The starting design is a 68-residue minibinder that lays two helices against a GYD domain protein from Rhodobacterales.

Target sequence: MKITALVTAFSILATTAHAEETTRYMLEGIAEPSTWGAVLANPQDRGANAEALMNAAGCELIDYYFGMFNYKSYVVIQCPKSVDISPIQIIMFGAGTVDTATATPIVTTAEMVDVAKAAQKISGAYGGPSE

Starting binder: SKEGMIAALEQSARNMREHIARLKREARENERTGLATDAENERLRQRIQRAEDMLALAERVIGRLKAS

Predicted starting complex, target first:
Amino acid sequence: MKITALVTAFSILATTAHAEETTRYMLEGIAEPSTWGAVLANPQDRGANAEALMNAAGCELIDYYFGMFNYKSYVVIQCPKSVDISPIQIIMFGAGTVDTATATPIVTTAEMVDVAKAAQKISGAYGGPSE
Amino acid sequence: SKEGMIAALEQSARNMREHIARLKREARENERTGLATDAENERLRQRIQRAEDMLALAERVIGRLKAS
């Protein structure tokens, strides 16, 4: 109860400051063959550098994966809608990380429930009241 | 910072110019030797075009940041 009240007060402040619209993206790219050669020659965990880039662009790094047999990288980020993500795509391309830099907006399964509910409301309005 | 973002984008643009130059050298060598297939030549042309498009985007973003 007392701990819940403190969290509620913090959440209220946080929701007014940081609850603004965000978009989650799946960034995808395929590295050039010479880039994979360099990665193999100097193995290192590149996640910290990726996180620094995303933070500098105003985004949060959620996860970073390599496709083990398709030579792709997959980067999940979350950004305020006001943030232009093109600097991220440019820098990743310029570093030789990717040959193609695509960014797909994505949602979680929980978020998809809200999307589906909104679609039900629109569908009812289009076809008339469900009552 | 704005200055730090400009520096990072400029480094990326330099890397892209070097990459494009390497790809164009490869394309000229393929023309000279005739050893690459039509499919290989088409993929290389597409890689060059994507890199040139990304370089153009980088230059526009850099220009807007410097002007602001």

Binder residues Leu9, Ser12, Met16, Met54, Leu57, Ala58 and Val61 surround the target's Ile90, while Met16, Ala51 and Met54 meet Phe93 on the same target helix. Beside this hydrophobic patch, binder Arg47 and Arg50 form salt bridges with target Glu32 and Asp99, respectively. Every structure here, like every gain, loss or neutral effect, is computed rather than measured.

## Candidate 1

What does isoleucine in place of Met16 do in the binder's first helix?

Prediction: It greatly stabilizes the modelled complex and joins the parent sequence, the best design so far. Isoleucine keeps target Phe93 and Gly94 but gives up Ile90, while binder Leu57 reaches target Ser86. A less flexible side chain may fit better, though the contacts hardly explain so large a gain.

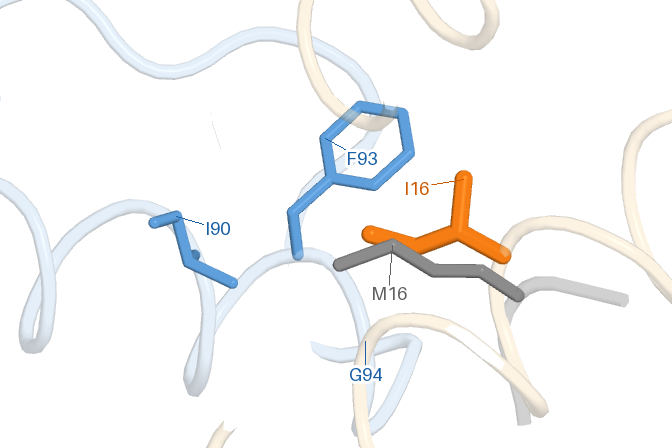
Isoleucine in place of Met16 near target Ile90, Phe93 and Gly94, with the old side chain gray, the new one orange and target residues blue. These views use one predicted model apiece and draw its polar contacts as dashes; the text follows the consensus of the predictions, so the two can differ.

## Candidate 2

What about lysine in place of His19, with methionine in place of Leu65 on the second helix?

Prediction: Predicted affinity rises, and both substitutions carry forward. Lysine retains histidine's contact with target Phe93 and adds salt bridges to Glu32 and Asp99, although binder Arg47 loses its bridge to Glu32. Neither residue at 65 steadily touches the target, so charge pairing is the likelier cause, but it is not tested alone.

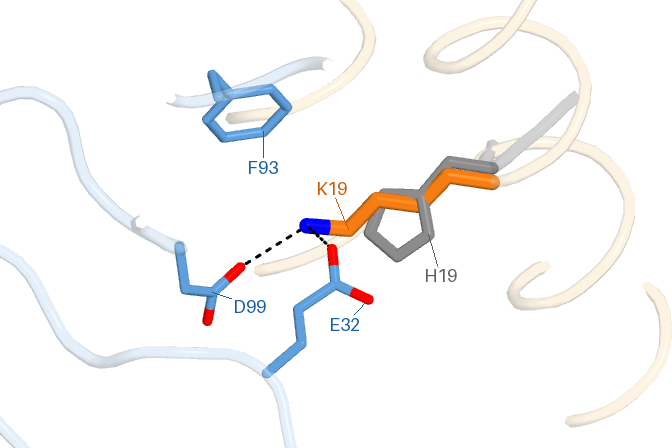
Lysine in place of His19, with target Glu32, Phe93 and Asp99.

## Candidate 3

How does the second helix take tyrosine in place of Arg50 and tryptophan in place of Leu57?

Prediction: The pair brings a predicted gain and enters the parent sequence. Tyrosine trades the salt bridge with target Asp99 for packing against Phe93, Asp99 and Thr100 and a hydrogen bond to Ala101's backbone. Tryptophan keeps target Ser86 and Ile90 and adds Gln89. Either ring may help by covering more surface.

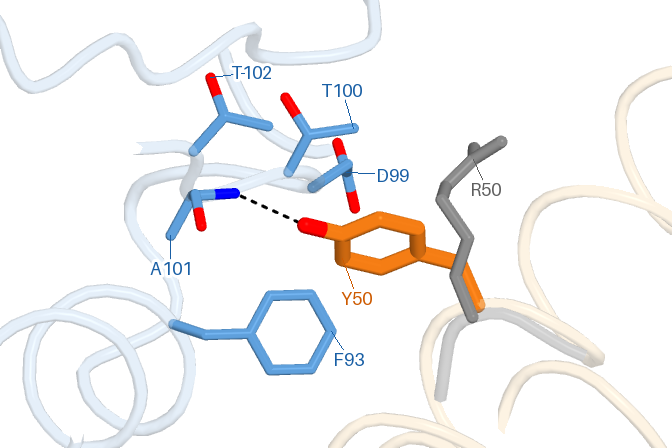
Tyrosine in place of Arg50, with target Phe93, Asp99, Thr100 and Ala101.

## Candidate 4

What follows from valine in place of Ile16 and phenylalanine in place of Arg43?

Prediction: Predicted affinity falls, so the parent sequence stands. The shorter valine holds target Phe93 but loses Gly94. On the second helix, phenylalanine gives up arginine's salt bridge to target Glu32 and finds no steady partner. Either loss could contribute.

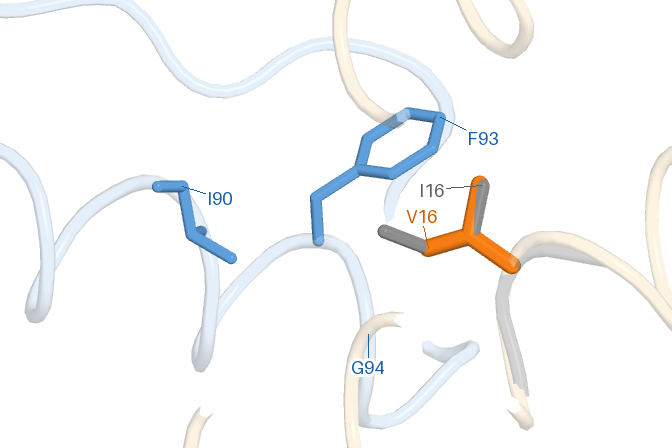
Valine in place of Ile16, with target Ile90, Phe93 and Gly94.

## Candidate 5

How does leucine in place of Ala51 fare?

Prediction: It is predicted to destabilize the complex and is dropped. Both side chains touch target Phe93, but with leucine present, binder Lys19 loses that ring, and Ser12 and Asn15 also lose packing contacts. The added bulk may nudge the first helix aside.

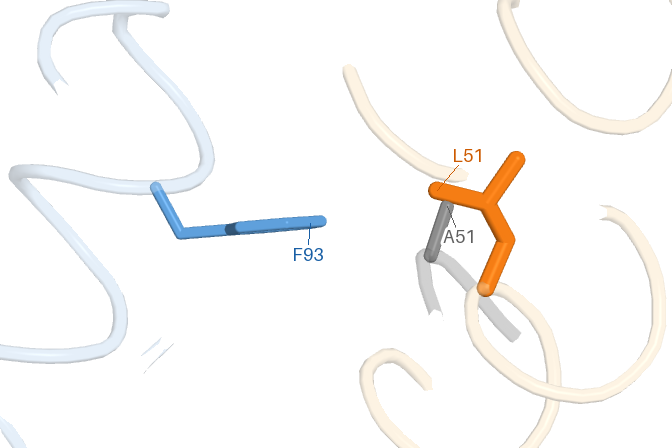
Leucine in place of Ala51, with target Phe93.

## Candidate 6

What happens with arginine in place of Glu18 and arginine in place of Tyr50?

Prediction: There is a predicted loss, and neither stays. Position 18 has no steady target contact either way. Arg50 recovers the salt bridge to target Asp99 but surrenders Phe93 and the hydrogen bond to Ala101, suggesting that tyrosine suits this site better.

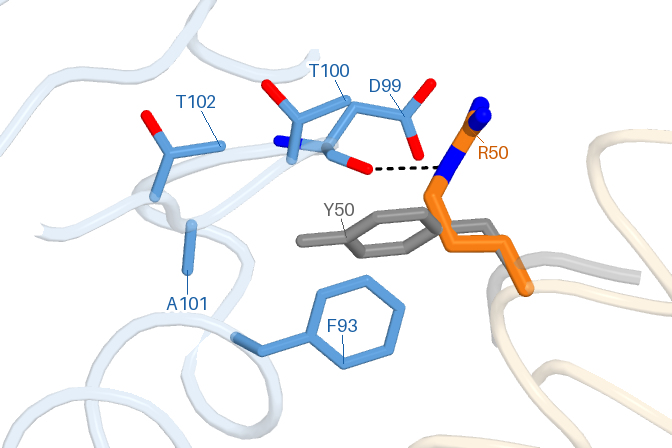
Arginine in place of Tyr50, with target Phe93, Asp99, Thr100 and Ala101.

## Candidate 7

What does glutamate in place of Ser12 do to the fit?

Prediction: Predicted affinity falls sharply, and the substitution is discarded. Serine rests against target Ile91, whereas the new binder cannot be placed reliably. A longer, charged side chain probably fits poorly against this hydrophobic surface.

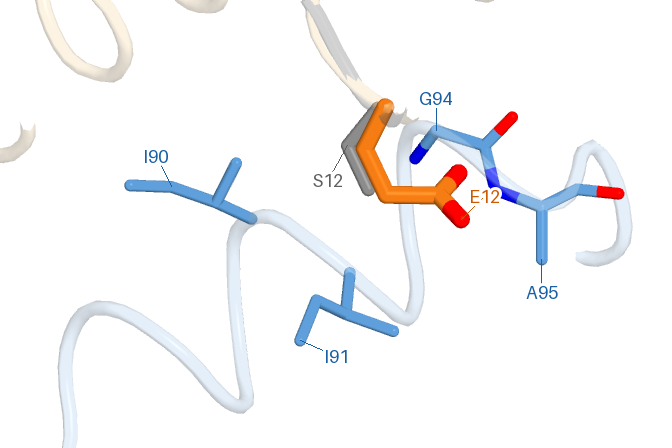
Glutamate in place of Ser12, with target Ile90, Ile91, Gly94 and Ala95.

## Candidate 8

And glutamine in place of Arg47?

Prediction: Predicted affinity is about level, and the parent sequence keeps arginine. Glutamine loses contact with target Glu32, a hydrogen bond to Ser34 and a salt bridge to Asp99. Binder Lys19 switches its bridge from Asp99 to Glu32, and Met54 reaches target Ala101. These shifts may compensate, or arginine's polar bonds may be worth little in competition with water.

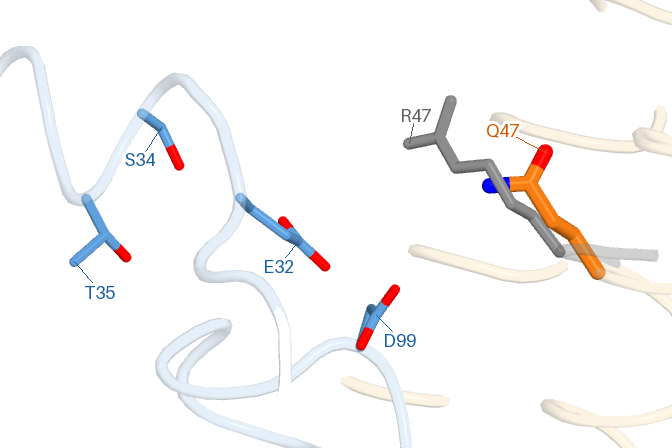
Glutamine in place of Arg47, with target Glu32, Ser34, Thr35 and Asp99.

## Candidate 9

What comes of glutamine in place of Arg43?

Prediction: The predicted effect is neutral, leaving the parent sequence unchanged. The salt bridge from position 43 to target Glu32 disappears, but binder Lys19 forms one there, perhaps making up for it.

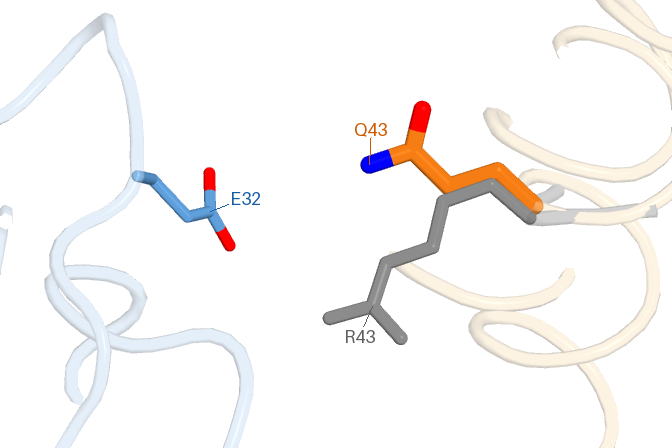
Glutamine in place of Arg43, with target Glu32.

## Candidate 10

How do tyrosine in place of Leu9 and tyrosine in place of Arg43 fare?

Prediction: They are predicted to destabilize the complex severely, and both are dropped. Leu9 nestles against target Pro87, Ile90 and Ile91, and Arg43 pairs with Glu32, but the candidate has no dependable arrangement to compare. Since position 43 tolerates glutamine, crowding at 9 is the stronger suspect.

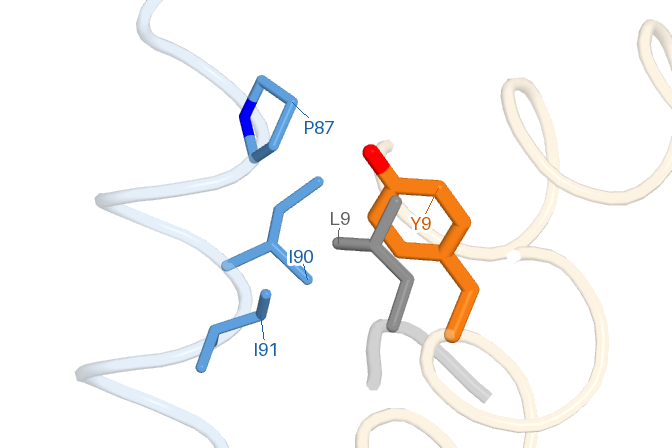
Tyrosine in place of Leu9, with target Pro87, Ile90 and Ile91.

## Candidate 11

What about valine in place of Tyr50 and glutamate in place of Ala51?

Prediction: A predicted loss leaves the parent sequence as it is. Both positions still touch target Phe93, but valine lacks tyrosine's contacts with Asp99, Thr100 and Ala101. Glutamate brings a charge against the nonpolar ring, which may add to the cost.

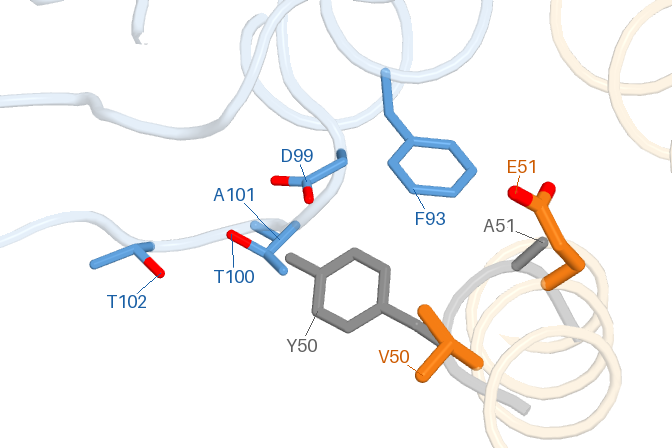
Valine in place of Tyr50 and glutamate in place of Ala51, with target Phe93, Asp99, Thr100 and Ala101.

## Candidate 12

What follows from phenylalanine in place of Ser12 and glutamine in place of Ala58?

Prediction: Predicted affinity falls steeply, and neither is kept. The small original residues lie against target Ile91 and Ile90, respectively. How the new binder sits is uncertain, but either larger side chain could hold it away from the target helix.

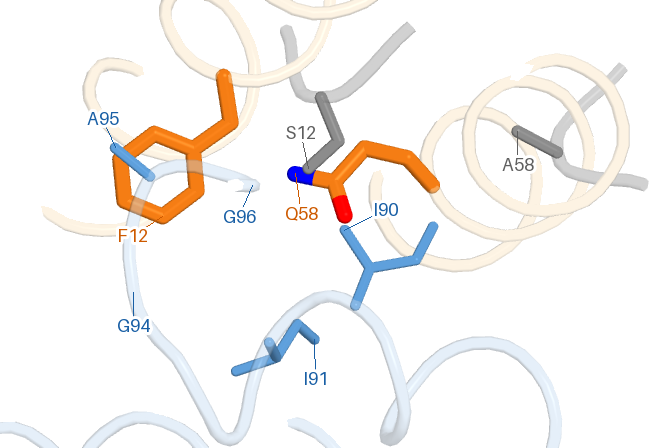
Phenylalanine in place of Ser12 and glutamine in place of Ala58, with target Ile90, Ile91 and Gly94.

## Candidate 13

What do tryptophan in place of Arg43 and serine in place of Met54 bring?

Prediction: The predicted loss is large, and both are set aside. Tryptophan exchanges the bridge to target Glu32 for contact with Ile30. Serine still touches target Phe93 but no longer reaches Ile90. Losing methionine's hydrophobic span between them plausibly matters most, though that substitution is not isolated.

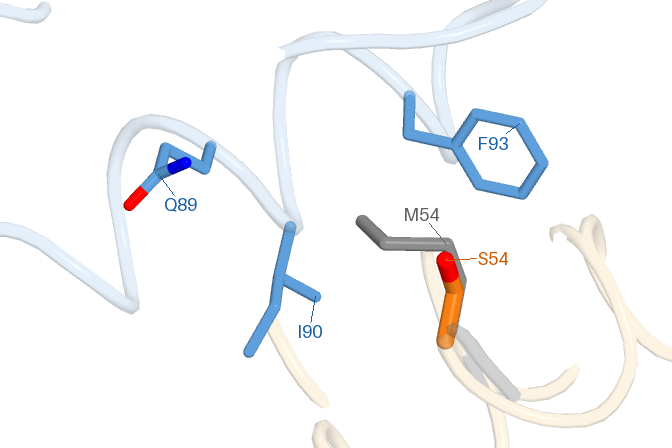
Serine in place of Met54, with target Gln89, Ile90 and Phe93.

## Candidate 14

How does the binder take valine in place of Ser12 and tyrosine in place of Trp57?

Prediction: The pair is predicted to destabilize the complex strongly and is not retained. Ser12 meets target Ile91, and Trp57 covers Ser86, Gln89 and Ile90, but their replacements' contacts cannot be assigned with confidence. Branched valine may crowd its site, the smaller ring may cover less, or both.

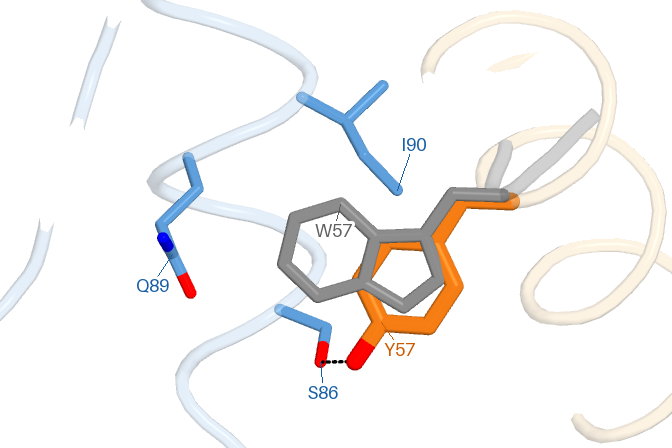
Tyrosine in place of Trp57, with target Ser86, Gln89 and Ile90.

## Candidate 15

What happens with tyrosine in place of Lys19?

Prediction: Predicted affinity falls, so lysine stays. Tyrosine keeps target Phe93 and hydrogen-bonds to Glu32, but loses the salt bridge to Asp99 and the hydrogen bond to Val98's backbone. As with histidine earlier, a ring appears to suit this acidic corner less well than a flexible, positive side chain.

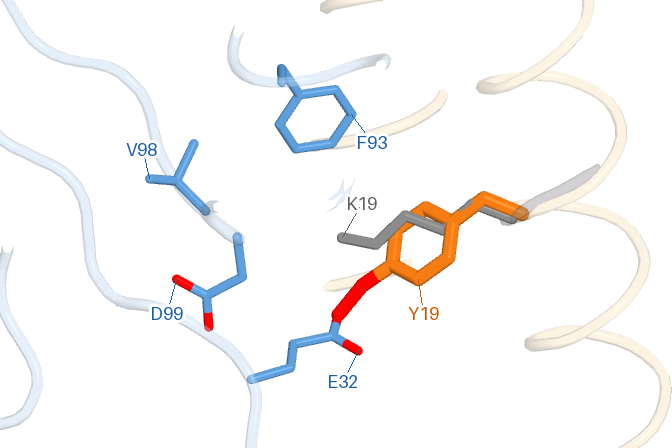
Tyrosine in place of Lys19, with target Glu32, Phe93, Val98 and Asp99.

## Candidate 16

What comes of histidine in place of Arg43 and glutamate in place of Ala58?

Prediction: There is a large predicted loss, and neither carries forward. Arg43 pairs with target Glu32 and Ala58 touches Ile90, while the candidate yields no trustworthy placement. Given the tolerance for glutamine at 43, added bulk and charge against Ile90 seem the likelier cause.

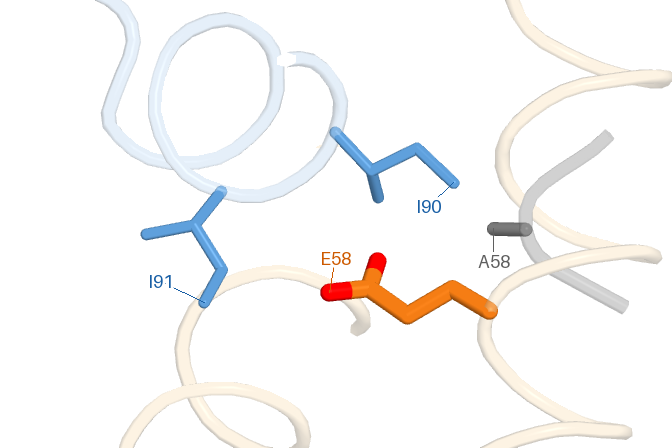
Glutamate in place of Ala58, with target Ile90 and Ile91.

## What the target asks of a binder

The best design is candidate 3, which carries Ile16, Lys19, Tyr50, Trp57 and Met65 and shows a large predicted gain over the start.

Final binder: SKEGMIAALEQSARNIREKIARLKREARENERTGLATDAENERLRQRIQYAEDMLAWAERVIGRMKAS

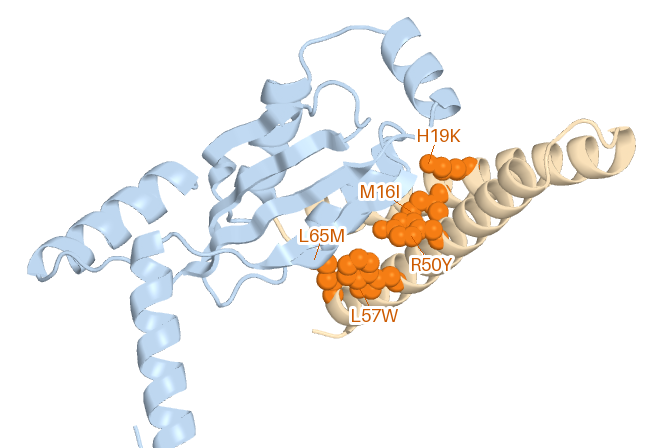
The final complex, with the target pale blue, the binder pale orange and side chains that differ from the start as orange spheres.

The predictions favor a close hydrophobic fit around target Ile90, Ile91 and Phe93. On the binder, that means isoleucine at 16, with leucine at 9, methionine at 54, tyrosine at 50 and tryptophan at 57, although those last four are supported only by paired substitutions. They also favor lysine at 19, which touches target Phe93 while pairing with Asp99.

Small residues are favored at binder positions 12 and 51, and probably 58, so added bulk or negative charge there is best avoided. Binder Arg43 and Arg47 appear less important: either can individually become glutamine with little change in predicted affinity.